An antibody Fv against the putative RNase MJ1380

This site on MJ1380, a putative RNase from Methanocaldococcus jannaschii, mixes leucines and isoleucines with charges of both signs. A binder has to cover the hydrocarbon while giving the charged groups a partner or access to water. All structures and binding changes here come from a computational model, not from measurement.

Target sequence: MSKRDVKAFLYDILESANDVIEFTKDIDYNEFINNKMIRYAVIRALEIIGEASRYINNDFREKFPNVPWKEMVGLRNILIHKYFGIDYILLWKIVKEDVPKIKKEVEIV

Starting Fv: VH: EVQLVQSGAEVKKPGASVKVSCKASGYDFTRYDIHWVRQAPGQGLEWIGYISPSNGQTTYARKFQGRVTMTADTSTSTVYMELSSLRSEDTAVYYCARPNGPFGLAFEYWGQGTLVTVSS VL: DVQVTQSPSSLSASVGDRVTITCRSSQSIDPDDPGNSLSWYLHKPGKAPQLLIYEVSTRDSGVPDRFSGSGSGTDFTLTISSLQPEDFATYYCQQSYFGTSTFGQGTKVEIK

The two are predicted to dock like this:
């Protein structure tokens, strides 16, 4: 895996985090659960965060231990892990609580 | 600090049921699944299944379907695993475990284990 | 059903030795596909298992860099570059596949 490509993966993470924030900034949970287009866009953005995070090697991750790398990598599994039903209450928590933290910590990298 | 604290050892007769508890602390209980894994004497680790505490969703290994029931009580941050129709080969140490992320696939935190002995 | 086999089942080694343990799956799992993962654990009697490696090659926090993981397809390897006294234990691989998990049967590493 190219170590010079880390910047590209970091930008993908940041862009996707910003998309999640933008897609959900003016809505509440009830609006979220009733808008399939926003839910699909959010899920895909979260999966991109997870996919991009996998390409950032262990040595790089150790330099920035405040970034929640383990939690981010797991995001790629949203649809497969919850095959028989997506937990939208959990998804909303991730959107409102975890994504802003991901953005904050990755920006400083 | 993430902790998973399990209930104490049990001795049961064949045909009975056992219910093992796992109390979680140090993190938001509803964000992470809880998995159950056991180890019989002289054997390796065996995955039993998991529960998602936020909505009660479960997935069980085929071997245990029909005999295992997992439940969660969010008011006490506790999951339960009940295994029915016990046999001597169910004698094992039972562990609860938490993944390394909300959708993580590796088990980062483990309970101390609960010995269940099934004997006539 | 996916079957996961470790080899060897046991080995004897001395402090300082390089140790290699393999894990083979009956089905090809591509860790690049979502929902697929391969992890390694250390387990000592009377203690809970300890996560060493997740996502095939990523060390968990605090795991020494003498532990490394690699592999693809059906074949995966845990390597201990220089065995230490605290490394004598049983090692397990764990395959995750579409919401389910399977452990290998274990590899016991004993002091020679």
């Amino acid at each position: 895996m190219s170590k010079r490509d880390v910047k590209a993966f970091l930008y993908d993470i940041l862009e996707s985090a910003n998309d999640v924030i933008e897609f959900t900034k003016d809505i509440d949970y009830n609006e979220f659960i009733n808008n399939k287009m926003i839910r699909y866009a959010v899920i895909r953005a979260l999966e991109i965060i997870g996919e991009a995070s996998r390409y950032i090697n262990n040595d790089f991750r150790e330099k920035f231990p405040n970034v929640p790398w383990k939690e981010m990598v797991g995001l790629r599994n949203i649809l497969i892990h919850k095959y028989f039903g997506i937990d939208y209450i959990l998804l909303w928590k991730i959107v409102k609580e975890d994504v802003p933290k991901i953005k904050k910590e990755v920006e400083i990298v | 600090e993430v902790q998973l604290v399990q209930s104490g050892a049990e001795v049961k007769k064949p045909g009975a049921s056992v219910k093992v508890s796992c109390k979680a602390s140090g993190y938001d209980f509803t964000r992470y699944d809880i998995h159950w894994v056991r180890q019989a004497p002289g054997q390796g680790l065996e995955w039993i299944g998991y529960i998602s505490p936020s909505n009660g969703q479960t997935t069980y290994a085929r071997k245990f379907q029909g005999r295992v029931t997992m439940t969660a009580d969010t008011s006490t941050s506790t999951v339960y695993m009940e295994l029915s129709s016990l046999r001597s080969e169910d004698t094992a140490v039972y562990y609860c475990a938490r993944p390394n992320g909300p959708f993580g696939l590796a088990f980062e935190y483990w309970g101390q284990g609960t010995l269940v002995t099934v004997s006539s | 059903d996916v079957q996961v086999t470790q080899s060897p089942s046991s080995l004897s080694a001395s402090v300082g030795d390089r140790v290699t343990i393999t894990c083979r799956s009956s089905q090809s799992i591509d860790p690049d596909d979502p929902g697929n993962s391969l992890s390694w654990y250390l387990h000592k009697p009377g203690k809970a298992p300890q996560l060493l490696i997740y996502e095939v090659s990523t060390r968990d926090s605090g795991v020494p860099d003498r532990f490394s993981g690699s592999g693809s397809g059906t074949d995966f390897t845990l390597t201990i570059s220089s065995l230490q006294p605290e490394d004598f234990a049983t090692y397990y691989c764990q395959q995750s596949y579409f919401g389910t998990s399977t452990f290998g049967q274990g590899t016991k590493v004993e002091i020679k």

Binder residues are marked HC (heavy chain) or LC (light chain) and numbered sequentially along each chain; unmarked residues are the target's. Each mutant is built on the best design so far, the template.

The first mutant has methionine in place of HC Pro102, aspartate in place of LC Pro31 and glutamate in place of LC Ser96. Its predicted hold is neither firmer nor looser than the template's. The methionine keeps Glu71 and reaches Ile94, the aspartate trades a backbone hydrogen bond to Arg76 for a salt bridge with Arg54, and the glutamate only grazes His81. Gains and losses may cancel.

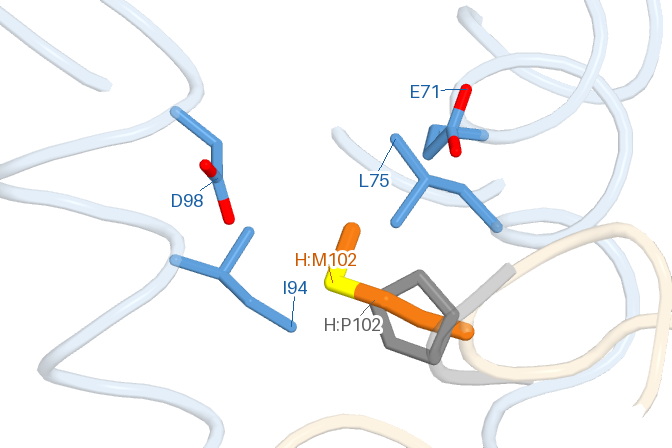
Methionine (orange) in place of HC Pro102 (gray), with target residues Glu71, Leu75, Ile94 and Asp98 (blue). Dashes in these pictures mark polar contacts in a single prediction; the text counts only contacts that most of the models share.

With tyrosine in place of HC Phe103, the template is expected to be matched as a binder. The ring gives up His81 and Lys82 but still lies against Gly74, Leu75, Ile78, Leu90 and Ile94, so this hydrophobic patch seems to tolerate a hydroxyl.

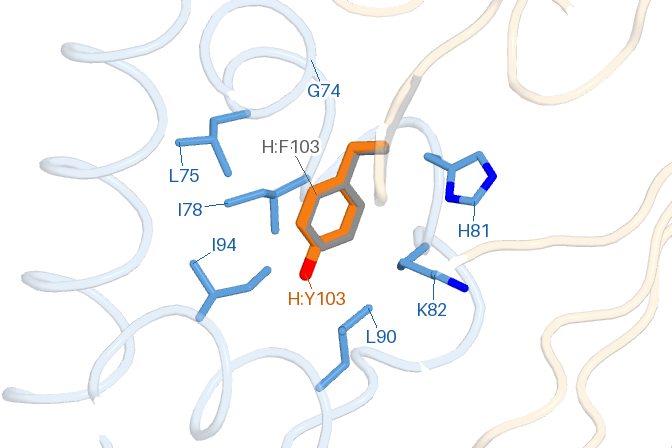
Tyrosine in place of HC Phe103, with Leu75, Ile78, Leu90 and Ile94.

Next come isoleucine in place of HC Phe103, leucine in place of LC Pro34 and tryptophan in place of LC Glu55. The predicted outcome is a steep decline. No reliable complex emerges, so only the old contacts offer clues. The proline was marginal, making the lost aromatic ring and the glutamate's lost salt bridges to Arg54 and Arg76 the likelier causes.

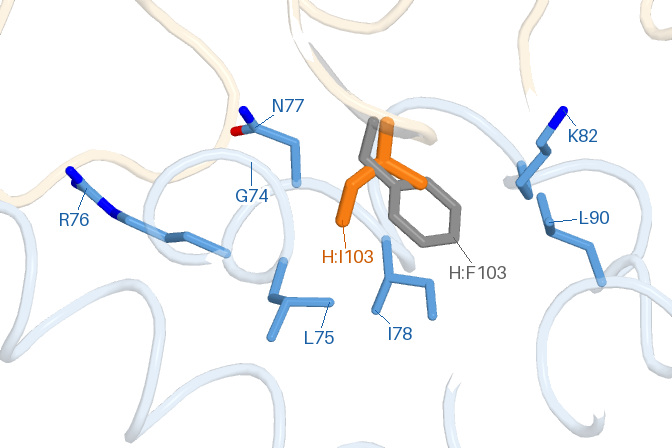
Isoleucine in place of HC Phe103, with Gly74, Leu75, Ile78 and Leu90.

For modelled binding, leucine in place of both LC Thr58 and LC Thr100 is beneficial. LC Leu58 rests on Arg61, whereas the threonine lay against Asn58, which now hydrogen-bonds with LC Ser57 and LC Arg59 through backbone atoms. Leucine plausibly suits the arginine's aliphatic stem. LC position 100 has no steady contact before or after, though its contribution cannot be separated. Both leucines enter the template.

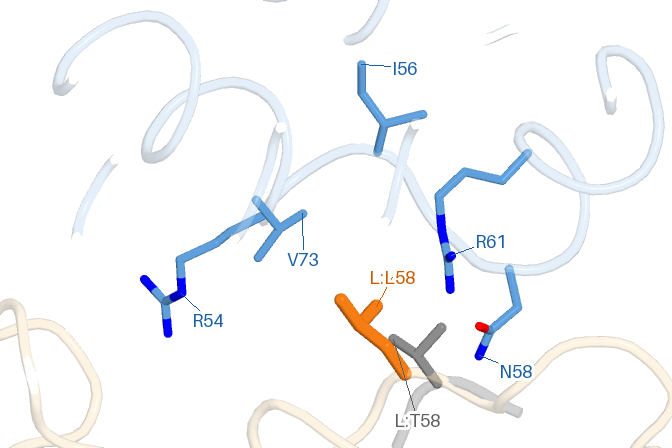
Leucine in place of LC Thr58, with Asn58 and Arg61.

With phenylalanine in place of both LC Pro31 and LC Gly35, and threonine in place of LC Arg59, the predicted hold is far looser. LC Phe35 finds Leu79, Ile80 and Tyr83, but the two mutated loop positions lose their backbone hydrogen bonds to Arg54, Arg76 and Asn77. The threonine keeps Asn58 but forfeits the arginine's salt bridges to Asp59 and Glu62. New packing apparently cannot repay these polar losses.

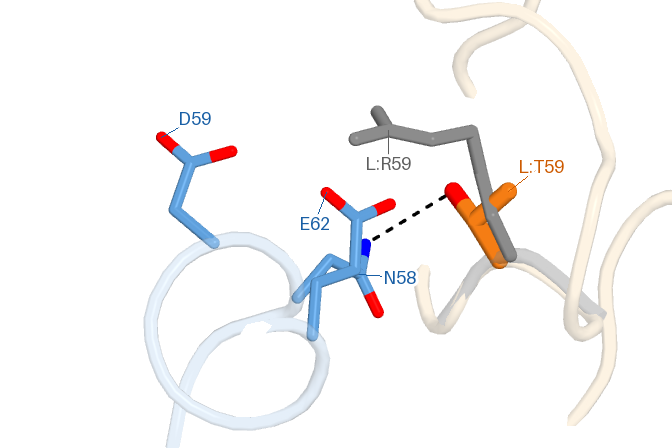
Threonine in place of LC Arg59, with Asn58, Asp59 and Glu62.

When tyrosine in place of HC Phe103 is tried on the leucine-bearing template, that template is expected to be slightly outperformed. The ring keeps most of its neighbours, losing Ile94, while HC Pro102 gains Leu90. These shifts do not clearly explain why a previously neutral mutation now helps. The tyrosine is kept.

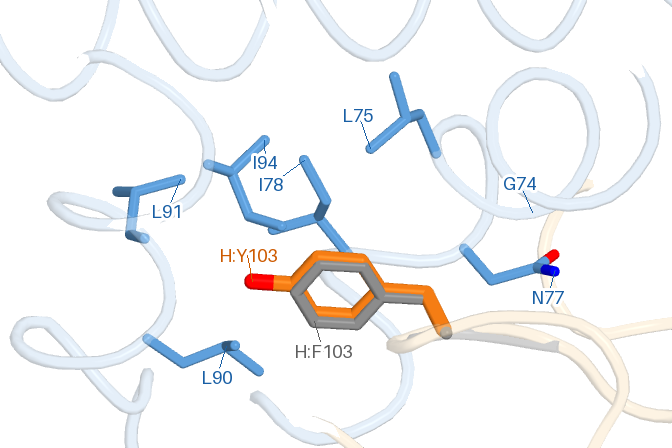
Tyrosine in place of HC Phe103, with Leu75, Asn77, Ile78 and Leu90.

The next mutation is tyrosine in place of HC Thr59. Computed binding is essentially unchanged. The ring reaches His81 where threonine had no steady partner, but this extra contact seems worth little.

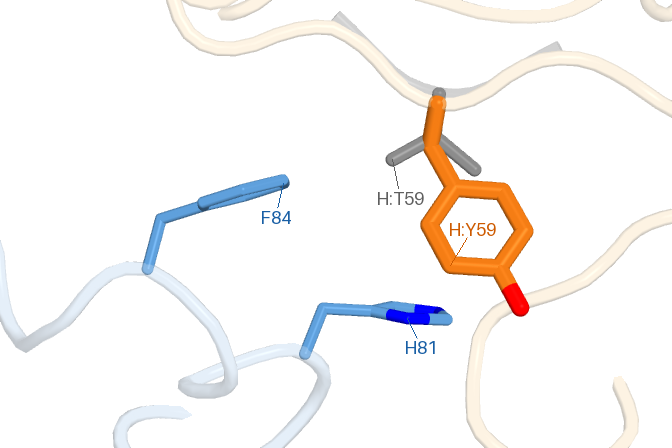
Tyrosine in place of HC Thr59, with His81 and Phe84.

Histidine in place of HC Ser54, with leucine in place of both LC Ser57 and LC Arg59, is strongly detrimental to predicted binding. The histidine preserves the hydrogen bond to Asp87, and both leucines keep the backbone bonds to Asn58. The salt bridges to Asp59 and Glu62 again disappear, which implicates the arginine's charge, although neither mutant removes it alone.

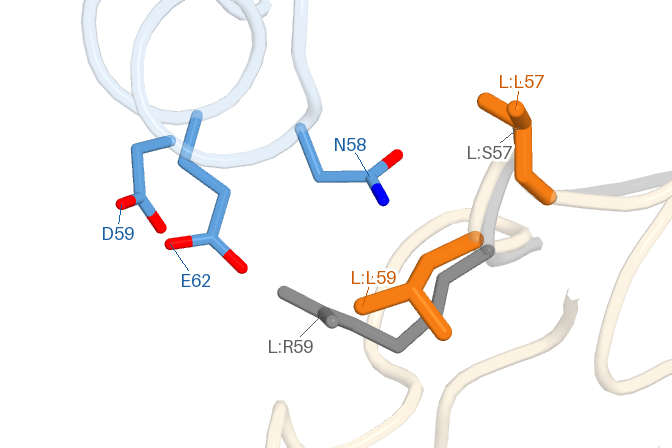
Leucine in place of LC Arg59 and LC Ser57, with Asn58, Asp59 and Glu62.

With glycine in place of HC Gln57, phenylalanine in place of HC Pro102 and asparagine in place of LC Ser57, the modelled hold is about as firm as the template's. The phenylalanine exchanges Leu90 for Leu75 and Asp98, and the asparagine retains the backbone bond to Asn58. Glycine abandons Phe84, perhaps offsetting a gain.

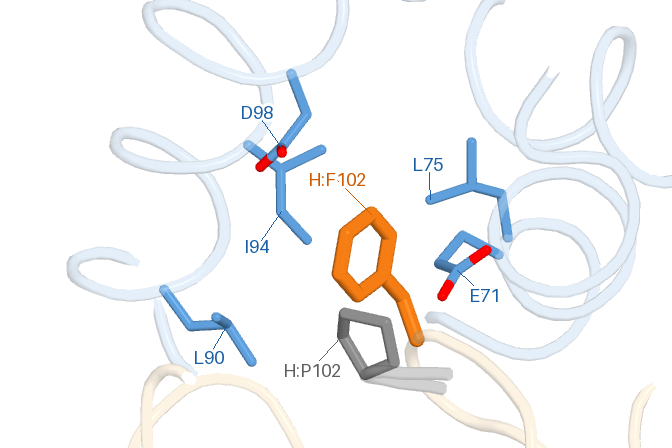
Phenylalanine in place of HC Pro102, with Glu71, Leu75, Ile94 and Asp98.

A mutant with aspartate in place of HC Leu105 is expected to match the template. Leucine lay against Asn77 and aspartate merely brushes it, suggesting that this packing is dispensable.

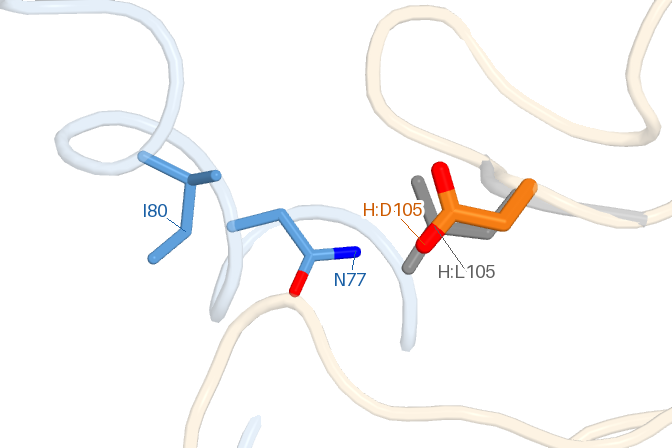
Aspartate in place of HC Leu105, with Asn77 and Ile80.

Another mutant combines phenylalanine in place of both HC Pro102 and HC Tyr103 with isoleucine in place of LC Leu58. The computed outcome is a decline. HC Phe102 again reaches Leu75 and Asp98, HC Phe103 trades Gly74 for Ile94, and the isoleucine stays on Arg61. Elsewhere, LC Tyr54 loses its hydrogen bond to Arg61, and HC Asp28 its salt bridge to Lys93. The β-branched isoleucine or the missing hydroxyl could contribute, but neither is isolated here.

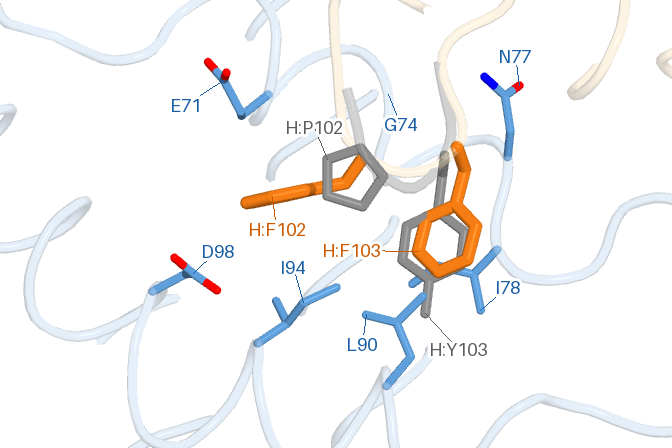
Phenylalanine in place of HC Tyr103 and HC Pro102, with Glu71, Gly74, Leu90 and Ile94.

As far as predicted binding goes, isoleucine in place of LC Gly35 is neutral. The backbone bond to Asn77 goes and the side chain only skims Ile80, so losing that bond probably does not by itself explain the earlier decline involving this position.

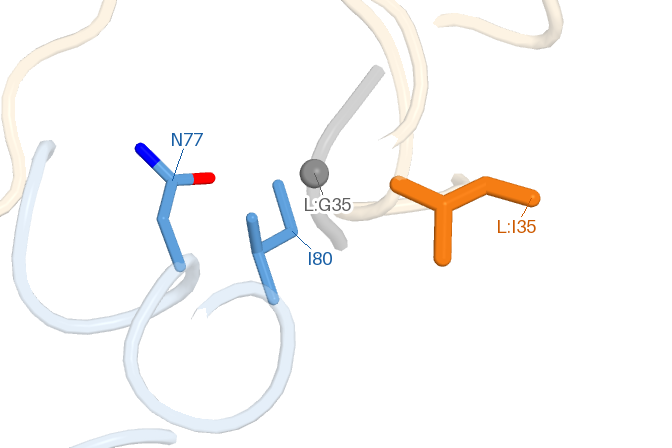
Isoleucine in place of LC Gly35, with Asn77 and Ile80.

With aspartate in place of LC Phe98, the predicted hold is firmer. The phenylalanine has no steady contact in this template, and the aspartate scarcely reaches Ile80 and His81. However, HC Gln57 gains a hydrogen bond to the His81 backbone, and LC Pro34 settles against Ile80. The benefit may be indirect, but both contacts also appear in the neutral HC Tyr59 mutant, so they are an incomplete explanation. The aspartate is carried forward.

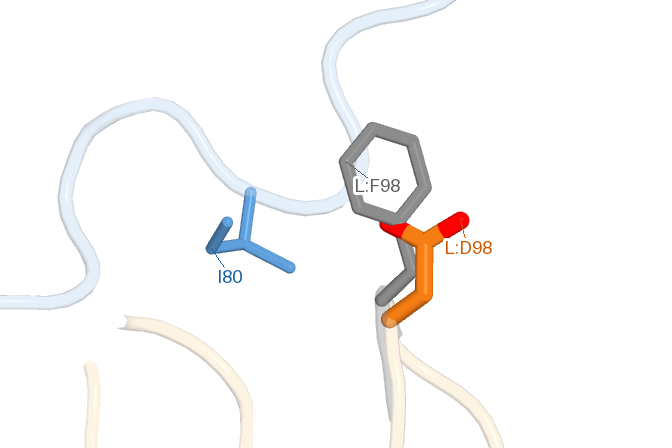
Aspartate in place of LC Phe98, with Ile80.

Given lysine in place of HC Arg31, phenylalanine in place of HC Pro102 and asparagine in place of LC Ser57, the template is expected to be narrowly outperformed. Lysine keeps Leu90 and the salt bridges to Glu97 and Asp98, adding contact with Lys93. Phenylalanine leaves Leu90 but spreads across Glu71, Leu75, Ile94 and Asp98, while HC Tyr32 gains a hydrogen bond to Glu71. Asparagine maintains the bond to Asn58. Broader packing may help, though earlier mutants with this phenylalanine bring no gain, so credit belongs to the combination. All three are kept.

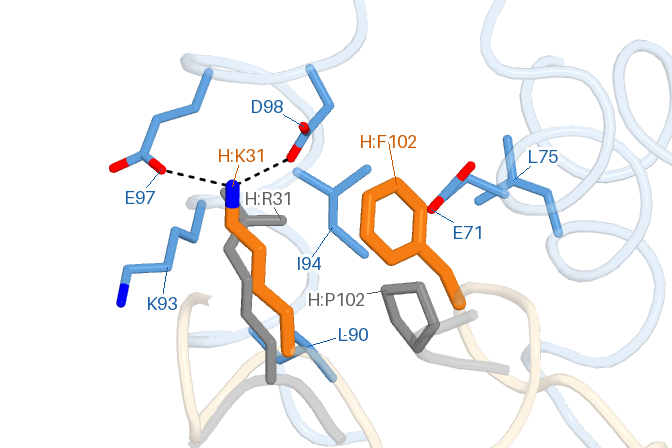
Lysine in place of HC Arg31 and phenylalanine in place of HC Pro102, with Glu71, Ile94, Glu97 and Asp98.

This last mutant is the best overall, predicted to bind far better than the starting Fv through a confidently modelled interface. It carries HC Lys31, HC Phe102, HC Tyr103, LC Asn57, LC Leu58, LC Asp98 and LC Leu100.

Final Fv: VH: EVQLVQSGAEVKKPGASVKVSCKASGYDFTKYDIHWVRQAPGQGLEWIGYISPSNGQTTYARKFQGRVTMTADTSTSTVYMELSSLRSEDTAVYYCARPNGFYGLAFEYWGQGTLVTVSS VL: DVQVTQSPSSLSASVGDRVTITCRSSQSIDPDDPGNSLSWYLHKPGKAPQLLIYEVNLRDSGVPDRFSGSGSGTDFTLTISSLQPEDFATYYCQQSYDGLSTFGQGTKVEIK

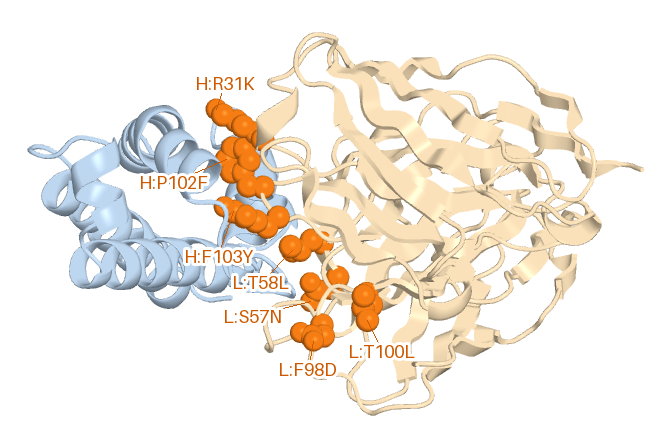
The final complex, with the target pale blue, the binder pale orange and the mutated side chains as orange spheres.

The predictions favor an aromatic centre flanked by matched charges. HC position 103 wants a ring against Leu75, Ile78 and Leu90, with tyrosine equal to or slightly ahead of phenylalanine, and HC position 102 accommodates a second ring. Around them, the best design places a base at HC position 31 opposite Glu97 and Asp98, LC Glu55 opposite Arg54 and Arg76, and LC Arg59 opposite Asp59 and Glu62. It also has leucine at LC position 58 against Arg61, and aspartate is preferred to an idle phenylalanine at LC position 98. HC positions 59 and 105 appear tolerant. The thing to avoid is trading paired charges for neutral side chains: every steep predicted decline removes LC Glu55 or LC Arg59, though always alongside other mutations.